Scientist: The target is the antitoxin Xre/MbcA/ParS-like toxin-binding domain-containing protein from Pseudomonadaceae: MVRSASEIELIKAATDLFVGDEQRTAEWLNMPAKALNGRRPINMTNSDAELRLALDLIGRLQHGIFT

The starting antibody Fv, numbered sequentially along each chain, is: VH: EVQLVESGAEVKKPGSSVKVSCKASGDTSGEYFLSWVRQAPGQGLEWMGGIIPFANIVNYAQKFQGRVTITADESTSTAYMELSSLRSEDTAVYYCARRELRKSPGTPPSYVKEVWGQGTTVTVSS VL: QSALTQPASVSGSLGQSVTISCTGSSSYNIGDSVVSWYQQHPGKAPNLMIYDTNRPSGVSNRFSGSKSGNTASLTISGLQAEDEADYYCSSFFDPYTVVFGGGTKLTVL

A model of the two together, with the target as the first chain:
């Protein structure tokens, strides 16, 4: 499977959120999230605006709870 | 301000399950982290797990993995904790605790808001 | 056994200061973690007193938190009778988990 640069960036950010837990990361990336208007995080790569929304969500989670 | 009200006390037999509810009232529109924490008689606080509903994240303490299920129904502002295969050692007060997430990294930590439910006593005896 | 070590009890006289420690282990270093402090009176739910090293709105300025290396500290100055309670530290070691210390009973003499 060939991944876009946006997909690679998103997967890396989500992996950092889950501290390298690849199973948890994959599960989360594929679950619709209310914070993303019901879209799956992995599908937020069709534009820079979409990617920023998903990366901003990850950042909020990291800083609001974990750091 | 948010307030949390938990369901009433329960008496259960070993081997059964219990499901405790935690209903939020007040300004419940925020993004939050909700934990379940228990305290056996005369003992300390023990974190069981937590949920971040808006992001579809749930985490469990390893000790409880496989026995605990934490869910949230945002349409009723109610969280649930279900603990299965009950043993006498599960006799405790079960608290829910809700912490509002900071809106941005720049929000001062002094604005952290955390509220706790009144606690639900679960007694496991034969 | 808790990954966070607190003394079982501390005591201090009215008007004095006390410090309660919370130390991680080699497996649970708290230097890079958010450490919180809770006060619990008998029969009541815990109450958040310190988040990391900051005091939430509404908490008396007699309470302060600090952290150095693998040890966090709660300091209570100007001790009052109502400060007599159990105190717990907690930490996010792993973004997935929260751990509580074993608790410290504060007696005000």
């Amino acid at each position: 499977m060939v991944r876009s640069a946006s997909e690679i960036e998103l997967i890396k950010a989500a992996t950092d959120l889950f501290v390298g837990d690849e199973q948890r990361t994959a599960e989360w990336l594929n679950m619709p999230a209310k914070a993303l208007n019901g879209r799956r995080p992995i599908n937020m790569t069709n534009s820079d605006a979409e990617l920023r929304l998903a990366l901003d969500l990850i950042g909020r989670l990291q800083h609001g709870i974990f750091t | 301000e948010v307030q949390l009200v938990e369901s009433g006390a329960e008496v259960k037999k070993p081997g059964s399950s219990v499901k405790v509810s935690c209903k939020a009232s007040g300004d419940t529109s925020g993004e939050y982290f909700l934990s379940w924490v228990r305290q056996a008689p005369g003992q300390g606080l023990e974190w069981m797990g937590g949920i971040i509903p808006f992001a579809n994240i749930v985490n469990y303490a390893q000790k409880f993995q496989g026995r605990v299920t934490i869910t949230a129904d945002e349409s009723t502002s109610t969280a649930y904790m279900e603990l299965s295969s009950l043993r006498s050692e599960d006799t405790a007060v079960y608290y829910c605790a809700r912490r509002e997430l900071r809106k941005s990294p720049g929000t001062p930590p002094s604005y952290v808001k955390e509220v706790w439910g009144q606690g639900t006593t679960v007694t496991v005896s034969s | 056994q808790s990954a966070l070590t607190q003394p079982a009890s501390v005591s201090g006289s009215l008007g004095q200061s006390v410090t309660i420690s919370c130390t991680g282990s080699s497996s649970y270093n708290i230097g890079d973690s958010v450490v919180s402090w809770y006060q619990q009176h008998p029969g009541k739910a815990p109450n958040l007193m310190i988040y990391d090293t900051n005091r939430p709105s509404g908490v008396s300025n007699r309470f302060s938190g600090s952290k150095s290396g693998n040890t966090a500290s709660l300091t209570i100055s100007g001790l009052q009778a109502e400060d007599e309670a159990d105190y717990y530290c907690s930490s996010f070691f792993d973004p997935y988990t929260v751990v509580f210390g074993g608790g410290t009973k504060l007696t005000v003499l």

Colleague: All the structures and binding outcomes here are computer predictions rather than measurements.

Scientist: In the first round, what do VH N59M and VL Y51E together do to affinity?

Colleague: They reduce predicted affinity. VH Asn59 originally grazes target Arg24, and VL Tyr51, in the framework, grazes target Gly64. The variant cannot be placed reliably, and neither substitution can be blamed alone. The starting design remains our baseline.

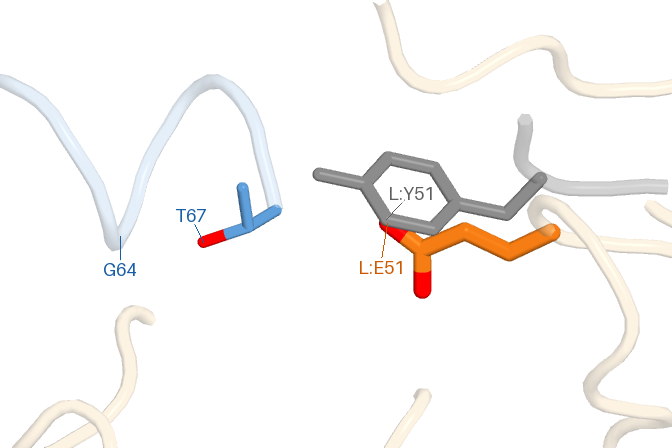
VL Y51E beside target Gly64 and Thr67, with the old side chain gray, the new one orange and the target's residues blue. Throughout, dashed lines are the polar contacts of just the one model drawn; some don't hold up in repeat predictions, and the text doesn't count them.

Scientist: Is VH P53D likely to gain or lose affinity?

Colleague: Likely to gain, and it becomes the baseline. Neither proline nor aspartate holds a steady target contact from this CDR-H2 position here, so contacts don't explain it. A negative charge may suit nearby target Lys34, or removing proline may relax the loop.

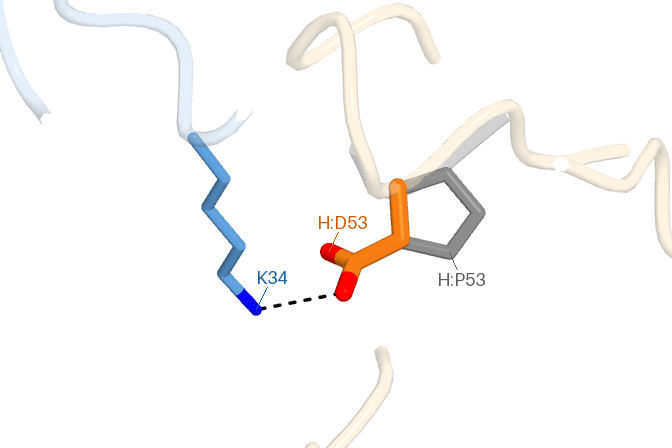
VH P53D with target Lys34.

Scientist: Briefly, VH V58W and binding?

Colleague: Essentially no predicted effect. In CDR-H2, valine only brushes target Arg24, whereas tryptophan hydrogen-bonds to it through the backbone and rests against target Met31. The extra contact brings no evident advantage, so valine stays.

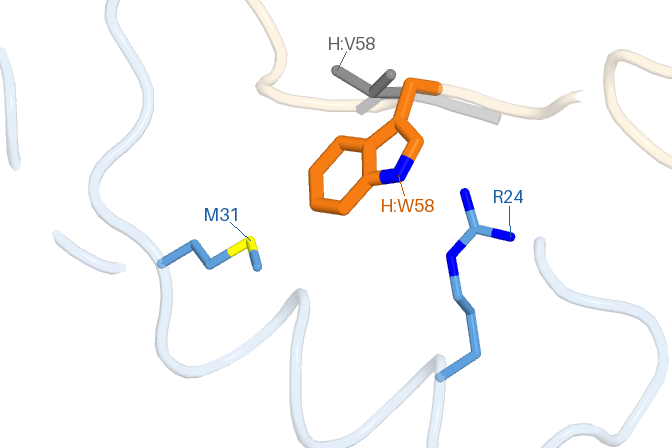
VH V58W with target Arg24 and Met31.

Scientist: What do VH D53P and VL P95D do to affinity?

Colleague: They sharply reduce predicted affinity, and both are dropped. VH Asp53 has no steady contact, but reverting it undoes the earlier gain. VL Pro95, in CDR-L3, lies against target Val19 and Phe66, where burying a charge could be costly. Without a reliable structure for the variant, that remains an inference.

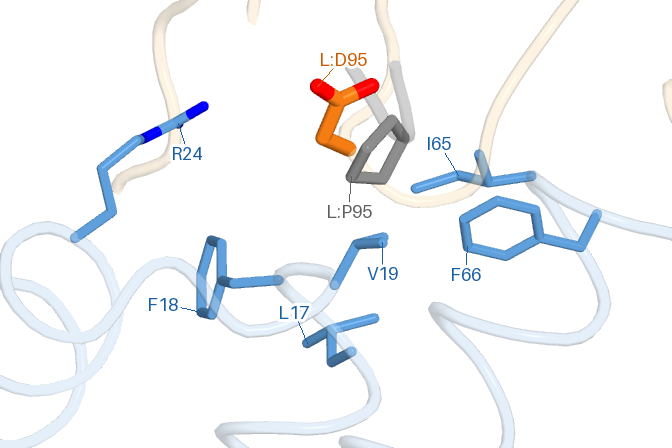
VL P95D, superimposed on the earlier design's pose, near target Phe18, Val19 and Phe66.

Scientist: Is VH A55F with VH L101Y likely to gain or lose affinity?

Colleague: Likely to lose a great deal, so the baseline stands. VH Ala55, in CDR-H2, makes a backbone hydrogen bond to target Trp28 and nestles against target Leu61. VH Leu101, in CDR-H3, skims target Gly64. Aromatic rings may crowd these spots, but the variant's placement is uncertain and the two effects can't be separated.

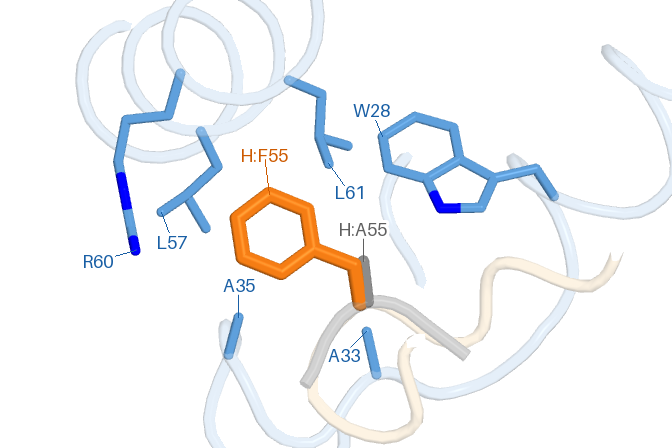
VH A55F with target Trp28, Leu57 and Leu61.

Scientist: VL V34H and binding?

Colleague: Little predicted change, so valine stays. Either side chain at this CDR-L1 position lies against target Phe66 and Thr67. Histidine adds a hydrogen bond to the Thr67 backbone, and VH Asn59 gains one to target Arg24. Such bonds may only repay the cost of displacing water.

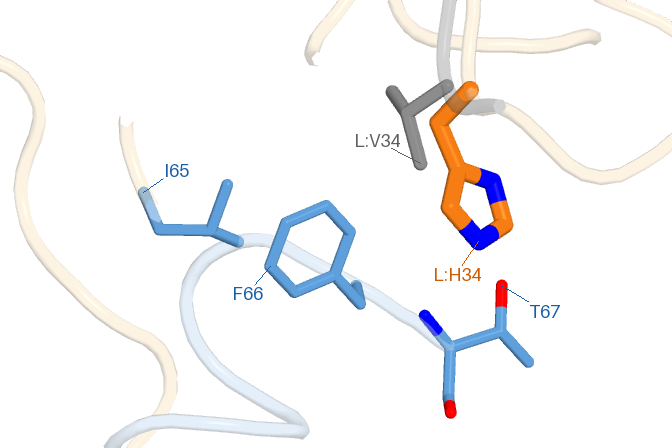
VL V34H with target Ile65, Phe66 and Thr67.

Scientist: What does VL Y96F do to affinity?

Colleague: It raises predicted affinity and joins the baseline. In CDR-L3, tyrosine contacts target Leu17, Phe18, Arg24 and Ile65; phenylalanine trades Arg24 for Phe66 and keeps the rest. Losing the hydroxyl plausibly suits this greasy patch. Hydrogen bonds also appear from VH Asn59 to target Arg24 and from VH Arg102 to target Thr67.

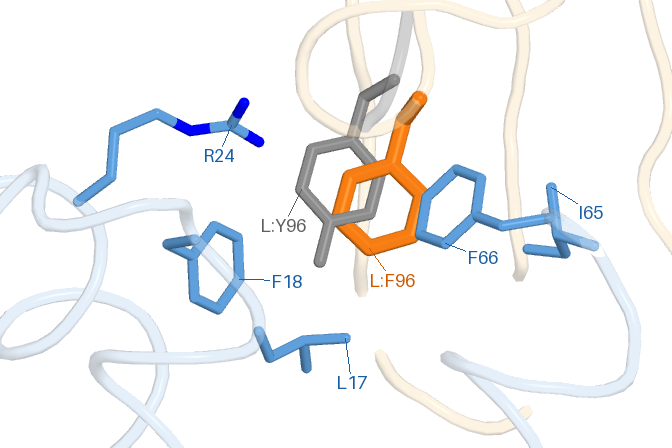
VL Y96F among target Leu17, Phe18, Arg24, Ile65 and Phe66.

Scientist: Would you expect VL F96M to gain or lose affinity?

Colleague: I'd expect a loss, so phenylalanine stays. Methionine still reaches target Phe18 and Phe66 but gives up Leu17 and Ile65, and VH Arg102 loses its hydrogen bond to the target's Thr67 backbone. A flexible chain seems to cover the patch less well than a flat ring.

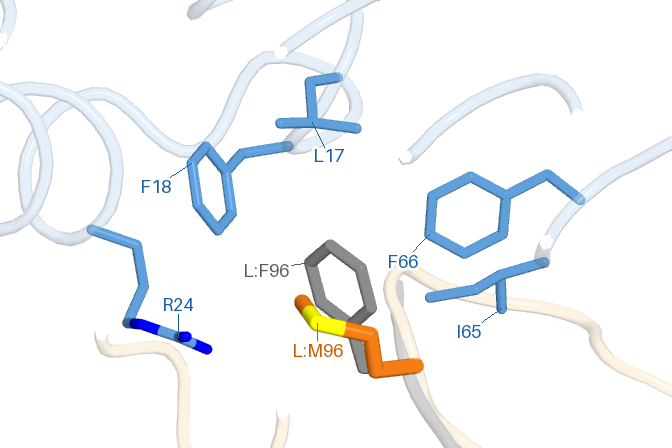
VL F96M among target Leu17, Phe18, Ile65 and Phe66.

Scientist: And VL F96I?

Colleague: It impairs predicted binding and is set aside. Isoleucine only grazes target Phe18 and Arg24. Elsewhere, VH Asp53 stops pressing against target Lys34, as does VH Leu101 against target Gly64. Being hydrophobic apparently isn't enough at VL position 96; the ring's shape and reach probably matter.

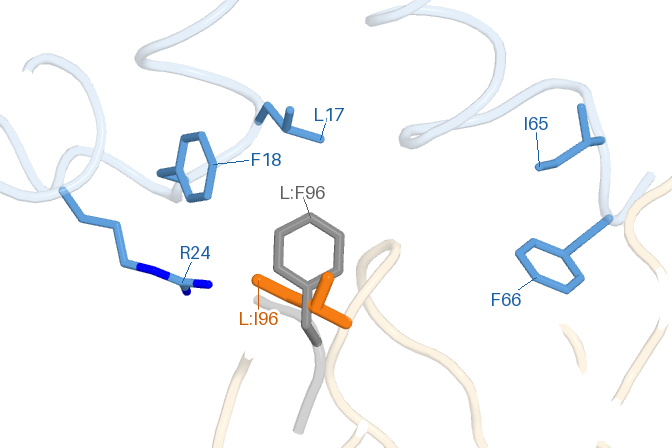
VL F96I with target Leu17, Phe18, Arg24 and Phe66.

Scientist: What do VH D53W and VH F54T together do to affinity?

Colleague: They leave predicted affinity about level, and neither is kept. In this baseline, VH Asp53 forms a salt bridge with target Lys34; tryptophan just leans on that lysine. Threonine loses VH Phe54's contacts with target Leu57 and Leu61, but preserves its backbone hydrogen bonds with target Lys34 and Ala35. VH Arg102 also stops bonding to target Thr67. The backbone pairing may be what counts, or one substitution may offset the other.

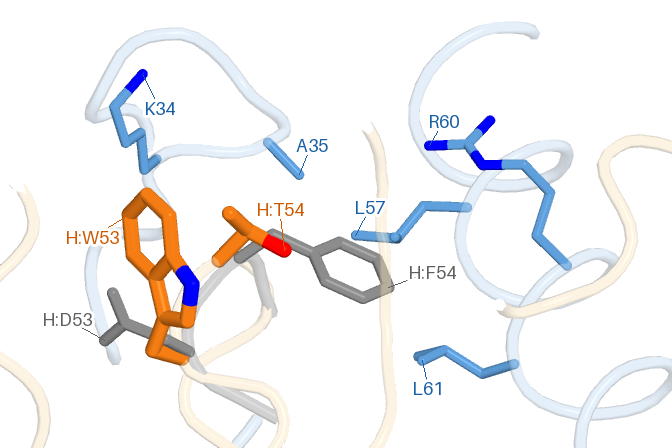
VH D53W and F54T with target Lys34, Ala35, Leu57 and Leu61.

Scientist: Is VH N59Y likely to gain or lose affinity?

Colleague: Likely neither, so asparagine stays. Its hydrogen bond from CDR-H2 to target Arg24 gives way to a ring lying against target Phe18 and Arg24, while VH Arg102 loses a hydrogen bond to target Thr67. It looks like an even exchange of polar contact for packing.

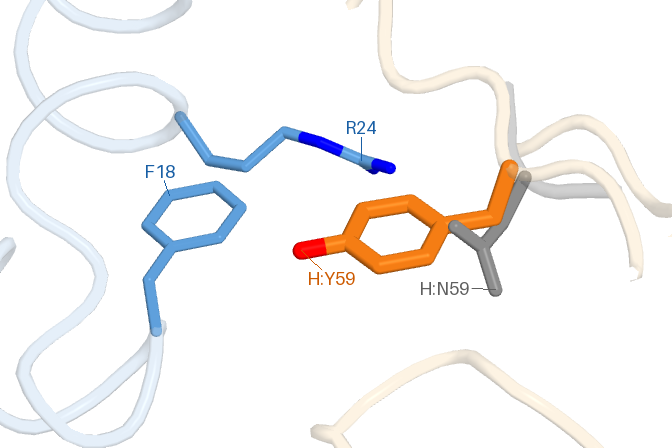
VH N59Y with target Phe18 and Arg24.

Scientist: Briefly, VL P95F and binding?

Colleague: It impairs predicted binding, and proline stays. Proline fits against target Phe18 and Val19, whereas phenylalanine merely brushes Leu17 and Val19. VH Ile57 also loses contact with target Phe18 and Leu61, suggesting that the larger ring disturbs the neighbouring fit.

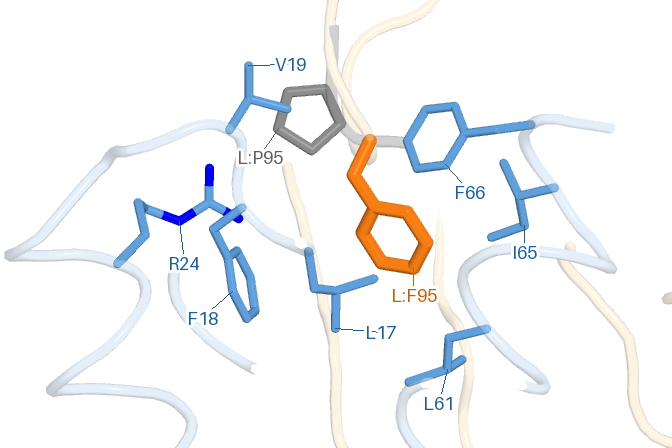
VL P95F with target Leu17, Phe18, Val19 and Leu61.

Scientist: What does VL S33K do to affinity?

Colleague: It raises predicted affinity and is carried forward. Neither residue at this CDR-L1 position steadily touches the target, so the effect may be indirect. VL Tyr51 gains a hydrogen bond to the backbone of target Thr67, while VH Arg102 loses one to that residue. That swap doesn't clearly explain the gain.

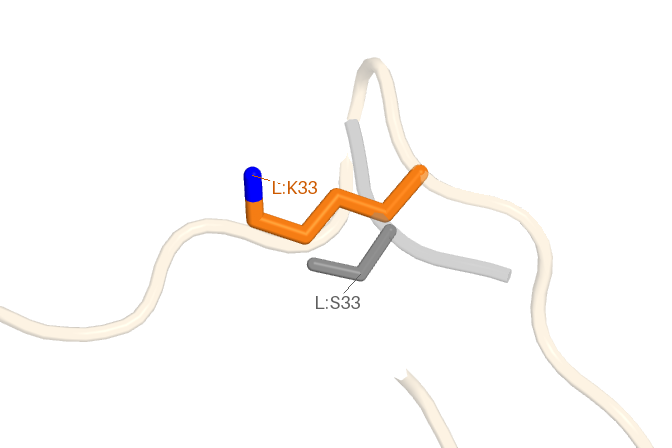
VL S33K, with no target residue close enough to draw.

Scientist: Is VH T107K with VL D32G likely to gain or lose affinity?

Colleague: Likely to gain, and both enter the baseline. These positions, in CDR-H3 and CDR-L1 respectively, make no stable target contact before or after, and VH Pro105 actually loses contact with target His63. The contacts offer no explanation. A more positive charge or altered loop flexibility might help, but neither substitution can be credited alone.

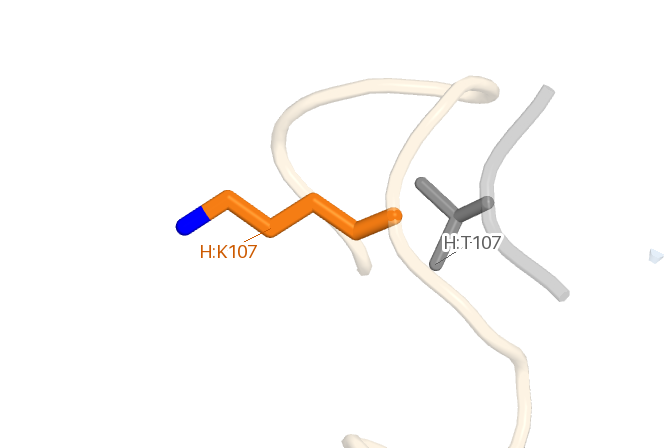
VH T107K, with no target residue near enough to show.

Scientist: VL P95I and binding?

Colleague: It weakens predicted binding, so proline remains. Isoleucine contacts target Leu17, Phe18 and Phe66 but lacks proline's contact with Val19. VH Asp53 gains packing against target Lys34, while VH Ile57 loses it against target Leu61. Proline's compact ring and constrained backbone may hold CDR-L3 in a shape the alternatives can't match.

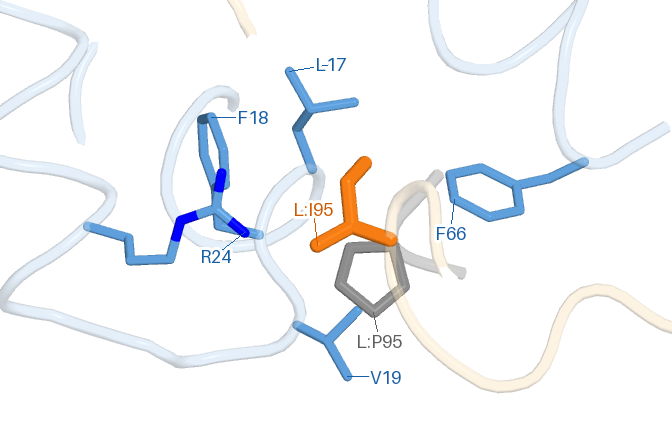
VL P95I with target Leu17, Phe18, Val19 and Phe66.

Scientist: Which design comes out best overall?

Colleague: The one carrying VH P53D and T107K with VL D32G, S33K and Y96F. Its predicted binding is far better than the starting design's, with moderate confidence in the modelled interface. Its sequence is: VH: EVQLVESGAEVKKPGSSVKVSCKASGDTSGEYFLSWVRQAPGQGLEWMGGIIDFANIVNYAQKFQGRVTITADESTSTAYMELSSLRSEDTAVYYCARRELRKSPGKPPSYVKEVWGQGTTVTVSS VL: QSALTQPASVSGSLGQSVTISCTGSSSYNIGGKVVSWYQQHPGKAPNLMIYDTNRPSGVSNRFSGSKSGNTASLTISGLQAEDEADYYCSSFFDPFTVVFGGGTKLTVL

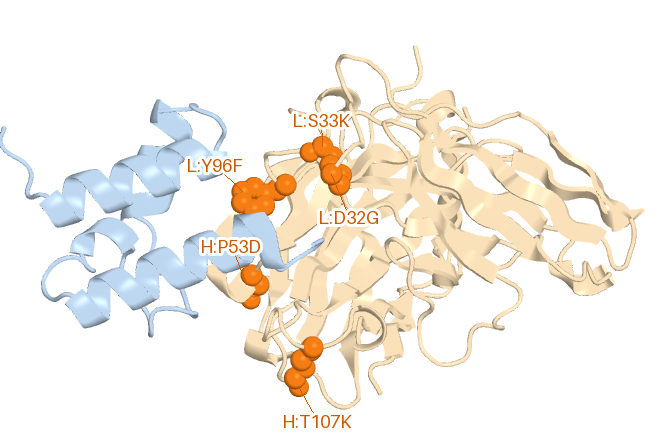
The whole final complex, with the target pale blue, the binder pale orange and the side chains that differ from the start as orange spheres.

Scientist: What does this target want from a binder?

Colleague: The predictions favor a close hydrophobic fit edged by polar contacts. In CDR-H2, VH Ile52, Phe54, Ala55 and Ile57 cover the target's helical residues Phe18, Trp28, Leu57 and Leu61, while the backbone of VH position 54 pairs with target Lys34 and Ala35. Acidic side chains meet basic ones: VH Glu31 with target Arg60, and VH Asp53 and Glu74 with target Lys34. VH Asp53 and Phe54 can, however, be replaced together at little predicted cost.

In CDR-L3, the predictions favor proline at VL 95, against target Phe18 and Val19, and phenylalanine at VL 96, against target Leu17, Phe18 and Leu61. VL Val34, Tyr51 and Phe92 gather around Phe66 in the target's tail. Outside direct contact, lysine is favored at VL 33, as is VH Lys107 paired with VL Gly32.

They argue against replacing VL Pro95 or losing the aromatic ring at VL 96, and against the pairs VH A55F with L101Y and VH N59M with VL Y51E. Extra contacts alone, as at VH 58 or VL 34, need not improve predicted binding.